A binder for this site has to deal with a short helix and the loop beside it at once. The surface mixes oily side chains with acidic ones and with polar backbone groups, so burying the first kind risks stripping water from the others with nothing offered in return. The target is a low-complexity protein from unclassified Lentisphaerota, possibly just one domain of it, and the binder is a nanobody.

Target sequence: MPEMKQSKMFHFLRDGKIEDFNRELQRGTAVDLENADLRGVDLRGCNLKGVSLKGAYMSYTDLRGLDLRFSNLEGASIKSAKISGAYFPENIMPEEILMSVTQGTRMRTVKHHVYEEKGKEQ

Starting nanobody: QVQLVESGGRLVQTGGSLRLSCAASGDIHGSMVIGWFRQAPGKEREFVAAISRSGDRTYYADSVAGRFTISRDNAKNTVALQMNSLKPEDTAIYYCAALGMSPHHPDDVYWGQGTQVTVSS

Modelled complex:
Amino acid sequence: MPEMKQSKMFHFLRDGKIEDFNRELQRGTAVDLENADLRGVDLRGCNLKGVSLKGAYMSYTDLRGLDLRFSNLEGASIKSAKISGAYFPENIMPEEILMSVTQGTRMRTVKHHVYEEKGKEQ
Amino acid sequence: QVQLVESGGRLVQTGGSLRLSCAASGDIHGSMVIGWFRQAPGKEREFVAAISRSGDRTYYADSVAGRFTISRDNAKNTVALQMNSLKPEDTAIYYCAALGMSPHHPDDVYWGQGTQVTVSS
Repeated sequence: MPEMKQSKMFHFLRDGKIEDFNRELQRGTAVDLENADLRGVDLRGCNLKGVSLKGAYMSYTDLRGLDLRFSNLEGASIKSAKISGAYFPENIMPEEILMSVTQGTRMRTVKHHVYEEKGKEQ
Repeated sequence: QVQLVESGGRLVQTGGSLRLSCAASGDIHGSMVIGWFRQAPGKEREFVAAISRSGDRTYYADSVAGRFTISRDNAKNTVALQMNSLKPEDTAIYYCAALGMSPHHPDDVYWGQGTQVTVSS
């Protein structure tokens, strides 16, 4: 269930105030974006280092060029998002990205174990 | 830029088998993930199967698990979908799609034009 968070930090993103978001993040302001409704939001230029996006709804979201390597993306969905040039965490396999961007599946993380034929559930 | 061309779609009887092929050409690099998708008339496109660059990870939709097998030949830049025990509900246009990871980030998703599979009762 996408959450419309009440925090100022969330509303900065919804309102396109990316510089304000980054400034407050730099000041150490707490950020809760887990399960957040970020559908259709333009996040370009946003600093998300160390920010969890677990379960976040990011369909049609503009993620181009973002550095997401240090964000938690477990369970996030990115159907029809613009993703070219974004850096994804290494614990999300590229096939999870393909399935999520095309179909909106929730991305799963891995722990270096790779199953061949019958190792993976959906 | 990557180009994908599907082939092998045709009419088959229920219970029959069919092998689809997806040939990739153009600016191919070794990070490419390829998947199969299908769209039946009046329905949204749905995921069928995907395979990792190395071929060591495979993924299947529940509706095709155990009946379809995805494989790839990196020397030929092709991905195949072996479809066994076909049912009328497998009737659809089948598309291949690819995602390149170069080197630490995705490119755009590339789509083929599709190949028609029709399963008659």

Every structure and every change in binding described here comes from a computational model of the interface, with nothing measured. Residues are numbered sequentially along each chain, not by an antibody scheme.

At the start, the nanobody's Val33, Leu99 and Met101 cover the target helix around Pro94, Glu95, Ile97 and Leu98, while framework Phe37, Phe47 and Trp111 meet target Met99, Thr102 and Gln103. Arg57 and Tyr59 in CDR2 both reach target Glu95, and CDR3 residues 104 to 106 lie along the target loop from Ile83 to Phe88. Each mutant is built on, and compared with, the best design so far, which I call the incumbent. Substitutions are always in the nanobody.

The first mutant combines Asp56→Phe and Tyr59→Asp, and its predicted affinity is far lower. The model finds no reliable way to dock it. Asp56 has no steady contact to lose, but Tyr59 hydrogen-bonds to target Glu95 and rests against both that residue and target Met99. An aspartate would remove the ring and put one negative charge near another. That is a plausible cause, though the two substitutions cannot be separated.

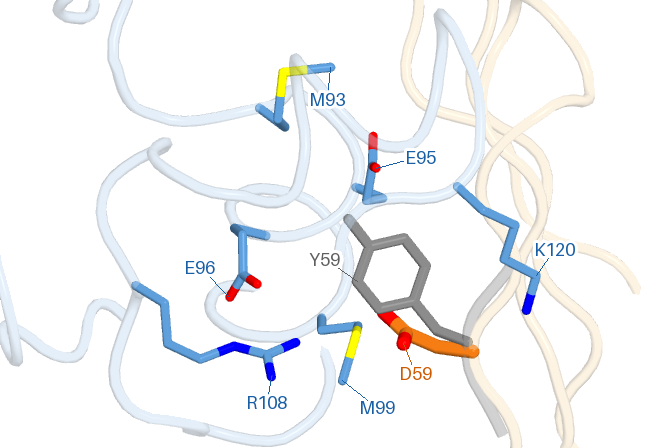
Tyr59→Asp near target Glu95, Glu96 and Met99, with the old side chain in gray, the new one in orange and target residues in blue. Only one of the repeated predictions is pictured each time, with dashes for its possible hydrogen bonds; the text counts only contacts that most of the models share.

His105→Arg leaves predicted affinity about the same. Arginine lies against target Gly85 and Tyr87 as histidine does, and adds a hydrogen bond to the Gly85 backbone. Meanwhile the nanobody's Tyr59 loses its bond to target Glu95, so gain and loss may cancel. The starting design remains the incumbent.

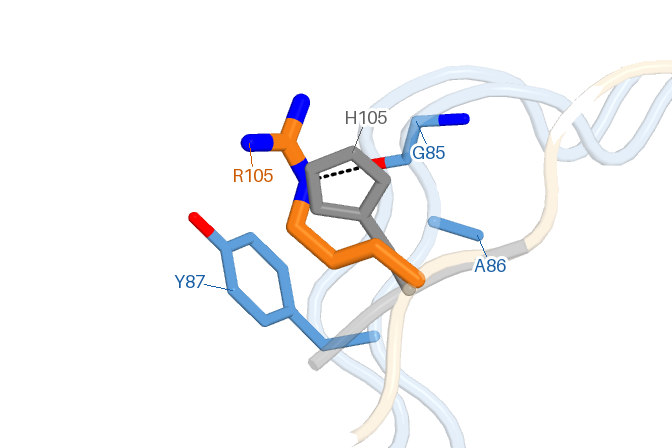
His105→Arg beside target Gly85, Ala86 and Tyr87.

Arg57→Trp is predicted to impair binding severely, and leaves no trustworthy pose. The arginine forms a salt bridge with target Glu95 and lies against target Met93. Tryptophan offers plenty of surface but no positive charge, and its rigid rings probably make a poor replacement for a flexible chain reaching to a carboxylate.

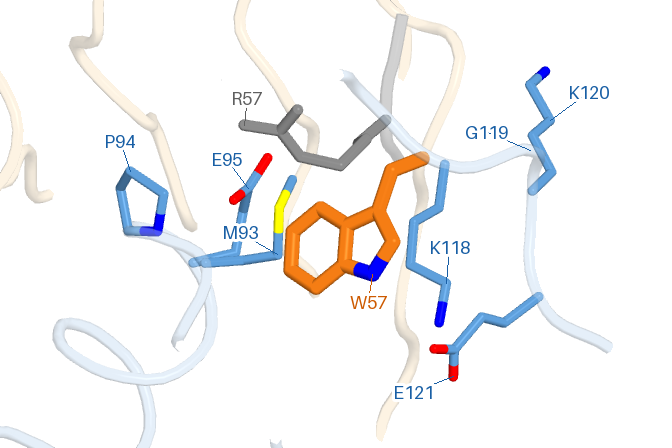
Arg57→Trp with target Met93, Pro94, Glu95 and Glu121.

With His105→Tyr, predicted affinity drops steeply. The mutant cannot be placed with confidence, so there are no new contacts to compare with histidine's on target Gly85 and Tyr87. Since the long arginine is tolerated here, the trouble may be the shape of a larger rigid ring.

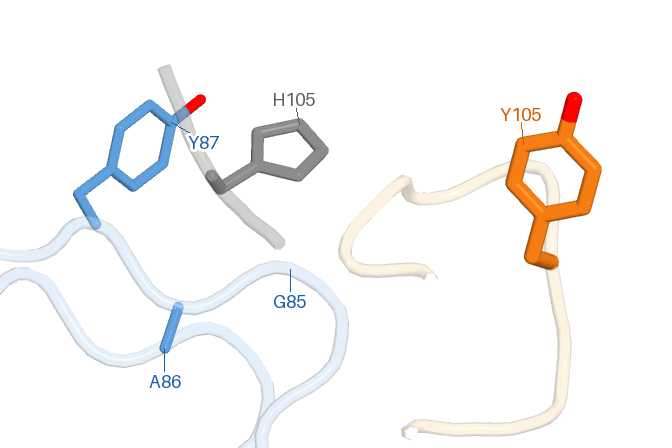
His105→Tyr, laid onto the incumbent's pose, beside target Gly85, Ala86 and Tyr87.

Asp108→Asn is predicted to impair binding, and its docking is likewise uncertain. The aspartate only grazes target Ser84, and the substitution removes a charge while hardly changing size. So faint a contact does not explain the result.

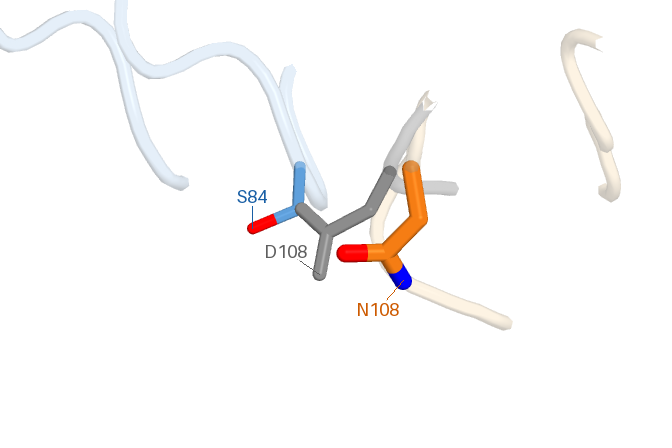
Asp108→Asn, superposed on the incumbent's pose, next to target Ser84.

Predicted affinity is lower for Tyr59→Phe. The ring still sits on target Glu95 and Met99, but without a hydroxyl it cannot hydrogen-bond to the glutamate. The nanobody's Arg57 also comes away from target Met93. This suggests that the hydroxyl contributes something beyond the ring, perhaps by helping to seat CDR2.

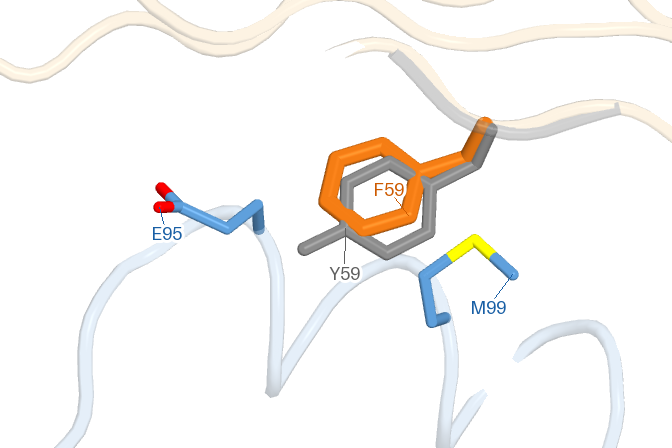
Tyr59→Phe with target Glu95 and Met99, the old binder laid onto the new pose.

Pro103→Gly together with His104→Arg is predicted to improve binding, and this mutant becomes the incumbent. Where histidine simply leans on target Tyr87, Arg104 pairs its backbone with that of target Phe88, hydrogen-bonds to the backbone of target Phe88, Pro89 and Ile92, and lies against target Glu90. A guanidinium group is well suited to donating to clustered carbonyls. Position 103 has no steady contact before or after, but glycine may free the loop to take this shape, so the credit belongs to the pair.

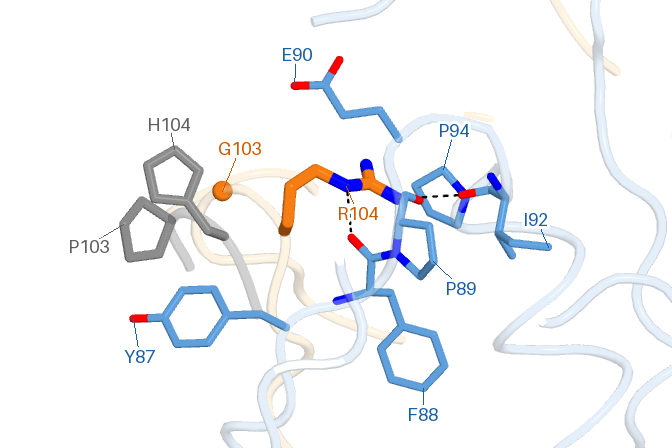
Pro103→Gly and His104→Arg by target Tyr87, Phe88, Pro89, Glu90 and Ile92.

Arg57→Lys gives a much lower predicted affinity. In the incumbent, the arginine lies on target Met93 and forms salt bridges with target Glu95 and Glu121, whereas lysine hardly reaches Glu95. The nanobody's Met101 also leaves target Ile97, and Arg104 loses hydrogen bonds to the backbone of target Phe88 and Pro89. A new backbone hydrogen bond between framework Phe47 and target Gln103 does not make up for this. Charge alone seems insufficient without arginine's reach and broad, flat head.

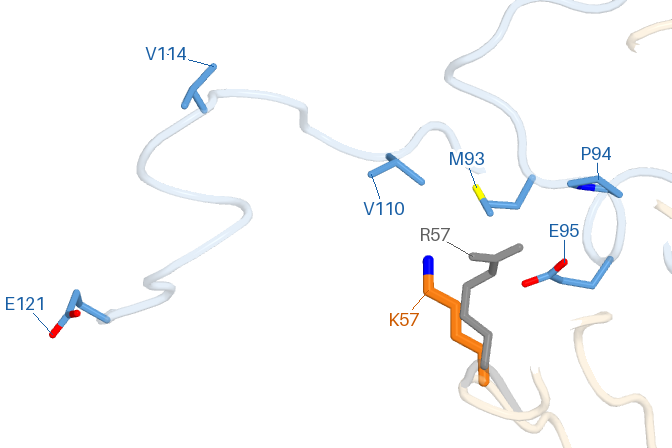
Arg57→Lys among target Met93, Glu95 and Glu121.

Pro106→Val raises predicted affinity and is carried forward. Valine keeps proline's contacts with target Ile83 and Phe88, and the backbone pairing with target Gly85 now extends to Ala86. Proline has no backbone NH to donate, so restoring one while keeping a compact hydrophobic side chain is a likely reason. The pose also shifts: the nanobody's Arg53 and Leu99 gain contact with target Pro94, and Arg104 with target Arg69. In exchange, Arg57 no longer packs against target Glu95, nor His105 against target Ala86.

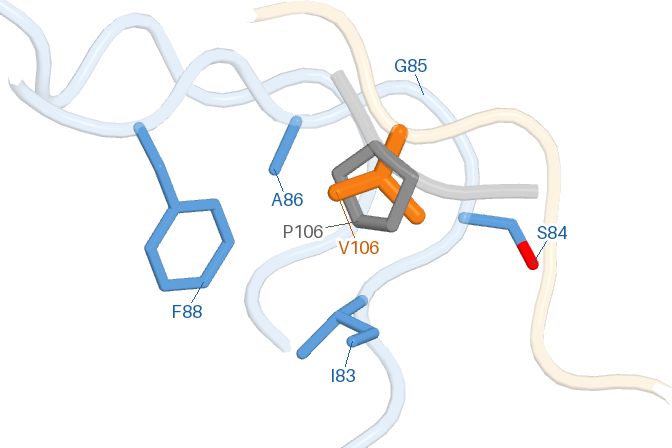
Pro106→Val with target Ile83, Gly85, Ala86 and Phe88.

The combination of Tyr59→Val and His105→Ser is predicted to impair binding. Valine still touches target Met99 but gives up both the hydrogen bond and the packing with Glu95. Serine stays against target Tyr87 but loses Gly85, whose backbone the histidine hydrogen-bonds in this incumbent. The nanobody's Arg53 slips off target Pro94 as well. Both replacements look too short for the old contacts, and either could be responsible.

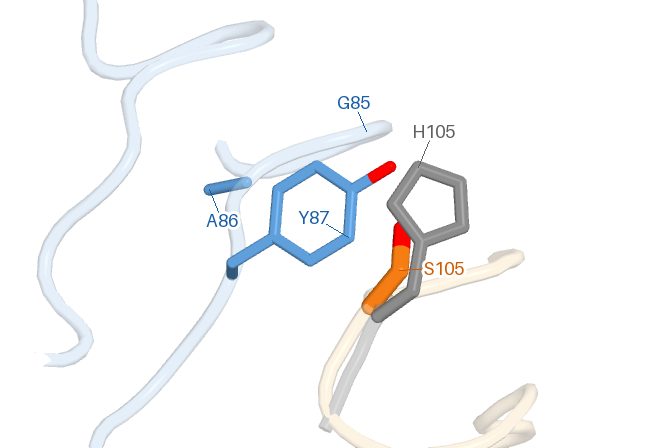
His105→Ser beside target Gly85, Ala86 and Tyr87.

For Ser52→Leu plus Ala98→Pro, predicted affinity is far lower and no dependable pose emerges. The original small residues only brush target Glu95 and Leu98, respectively. Leucine might crowd the groups around the glutamate, and proline might distort the base of CDR3, but neither idea is tested on its own.

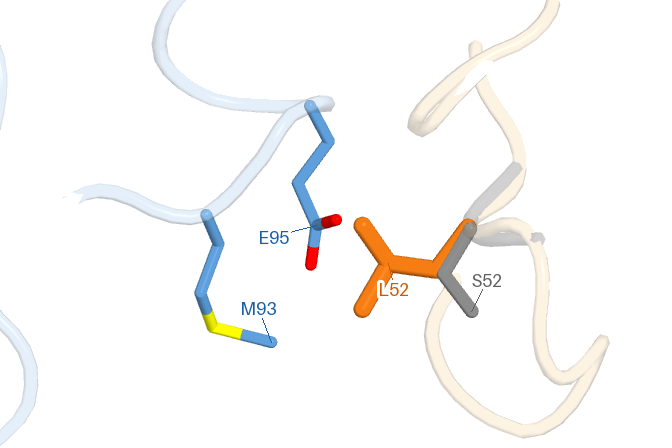
Ser52→Leu, placed on the incumbent's pose, near target Met93 and Glu95.

Arg53→Met is predicted to improve binding, making it the new incumbent. The arginine touches target Pro94, while methionine has no steady partner at all. The gains appear elsewhere: the nanobody's Arg57 packs against target Glu95 again, and Phe47 makes a backbone hydrogen bond with target Gln103. The benefit therefore looks indirect, perhaps because removing a long charged side chain lets the rest of the nanobody settle.

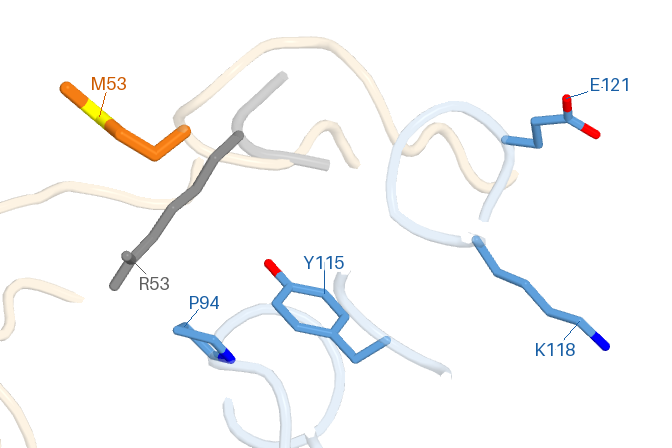
Arg53→Met with target Pro94, Tyr115, Lys118 and Glu121.

Arg57→Tyr lowers predicted affinity. The salt bridge to target Glu95 and the packing on Met93 and Glu95 give way to a glancing contact with target Glu121, and the nanobody's Tyr59 loses its own bond to Glu95. Ser52 and Met53 move against target Glu95 and Pro94, respectively, but this packing apparently cannot replace the polar interactions.

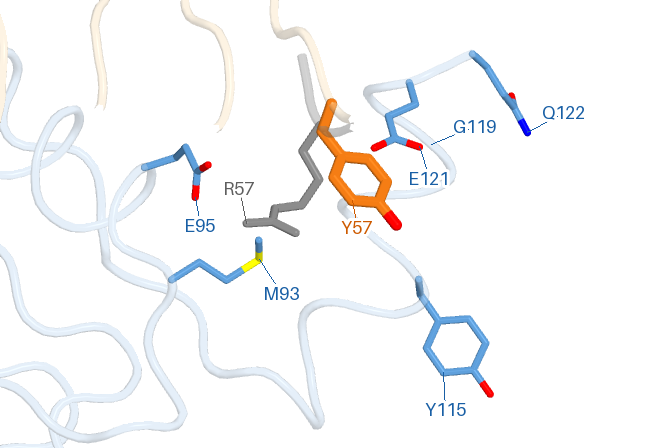
Arg57→Tyr near target Met93, Glu95 and Glu121.

Val106→Tyr is predicted to impair binding. The backbone pairing with target Gly85 and Ala86 survives, as does contact with Phe88, but the ring leaves target Ile83 and extends to Pro94 and Ile97. There it seems to displace its own neighbours, since the nanobody's Leu99 loses target Pro94 and Met101 loses target Ile97. Arg104 also drops a hydrogen bond to the target Phe88 backbone, although Val109 gains contact with target Leu98. The larger side chain probably competes for surface that is already covered.

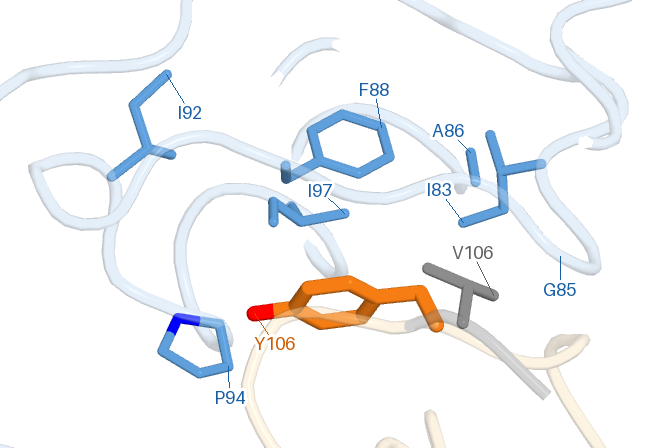
Val106→Tyr among target Ile83, Phe88, Pro94 and Ile97.

Predicted affinity is essentially unchanged by Asp108→Gln, and the incumbent stays. By now the aspartate hydrogen-bonds to target Ser84, which glutamine only skims. Neither that bond nor the negative charge seems essential in this background, so charge loss is a doubtful explanation for the earlier asparagine result.

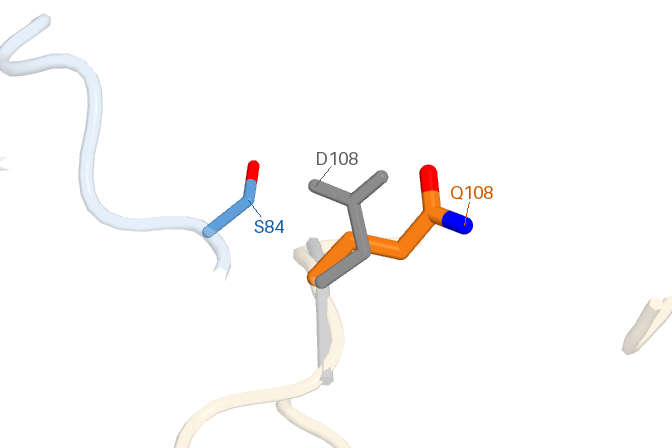
Asp108→Gln next to target Ser84.

Arg57→Lys, now made in the design carrying Val106 and Met53, is predicted to impair binding. Lysine holds no steady contact in place of arginine's with target Met93 and Glu95, and the bond from the nanobody's Tyr59 to Glu95 goes too. Ser52 and Met53 close in on target Glu95 and Pro94, just as with tyrosine at 57. The repeated pattern suggests that arginine helps organize its neighbours around the glutamate.

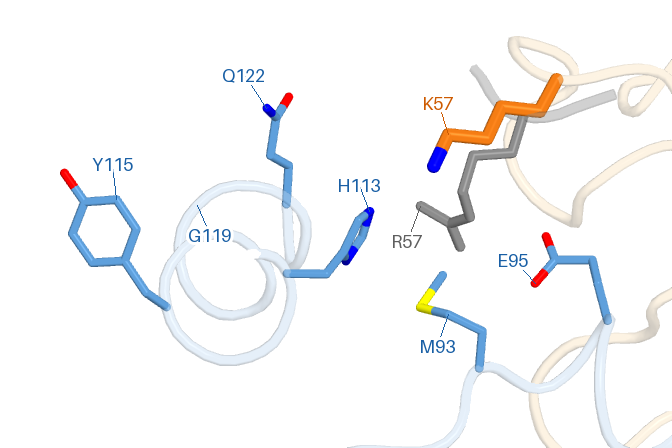
Arg57→Lys near target Met93, Glu95 and Tyr115.

Leu99→Asn brings a large fall in predicted affinity. Leucine nestles against target Pro94, Ile97 and Leu98. Asparagine keeps Leu98 and hydrogen-bonds to the Pro94 backbone, but loses the rest of that packing, and the nanobody's Arg57 no longer packs on target Met93 or Glu95. The two side chains are similar in size, so the likely cost is putting a polar amide on an oily patch, which the new hydrogen bond does not repay.

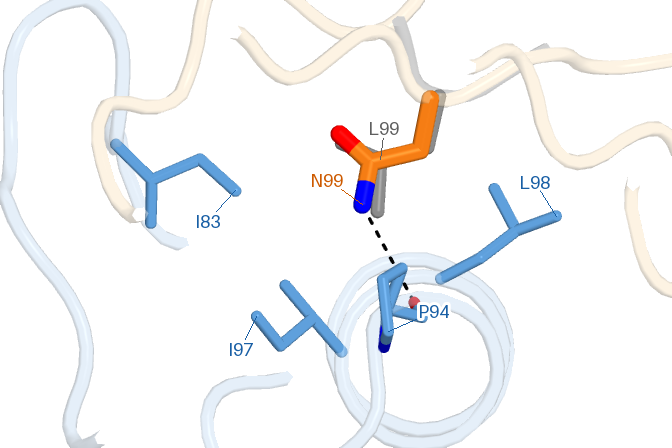
Leu99→Asn with target Ile83, Pro94, Ile97 and Leu98.

The best design overall is the starting nanobody with Arg53→Met, Pro103→Gly, His104→Arg and Pro106→Val. Its modelled interface is confident, and its predicted affinity is far higher than at the start.

Final nanobody: QVQLVESGGRLVQTGGSLRLSCAASGDIHGSMVIGWFRQAPGKEREFVAAISMSGDRTYYADSVAGRFTISRDNAKNTVALQMNSLKPEDTAIYYCAALGMSGRHVDDVYWGQGTQVTVSS

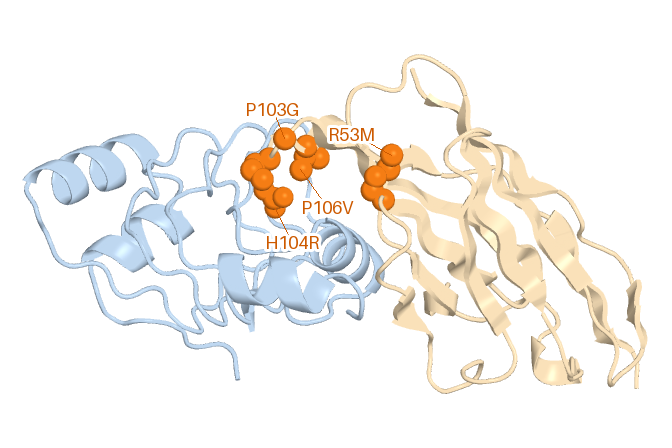
The whole final complex, with the target in pale blue, the nanobody in pale orange and the side chains that differ from the start as orange spheres.

On the target's helix, the predictions favor oily packing next to precise polar contacts. The nanobody's Leu99 belongs on target Pro94, Ile97 and Leu98, with Val33 and Met101 alongside. Target Glu95 is best served by arginine at 57 for the salt bridge and tyrosine at 59 for the hydrogen bond. Framework Phe37, Phe47 and Trp111 cover target Met99, Thr102 and Gln103, though they are never varied here.

Along the target's loop, the predictions favor hydrogen bonds to the backbone. Arg104, accompanied by Gly103, engages target Phe88, Pro89 and Ile92. Position 105 accepts histidine or arginine against target Gly85 and Tyr87, and position 106 does best with a compact hydrophobic residue that has a free backbone NH. At 53, methionine is preferred to arginine even without a contact of its own. The substitutions to avoid, by these predictions, are lysine or an aromatic at 57, loss of the hydroxyl at 59, a polar amide at 99, tyrosine at 105 or 106, and, for unclear reasons, asparagine at 108.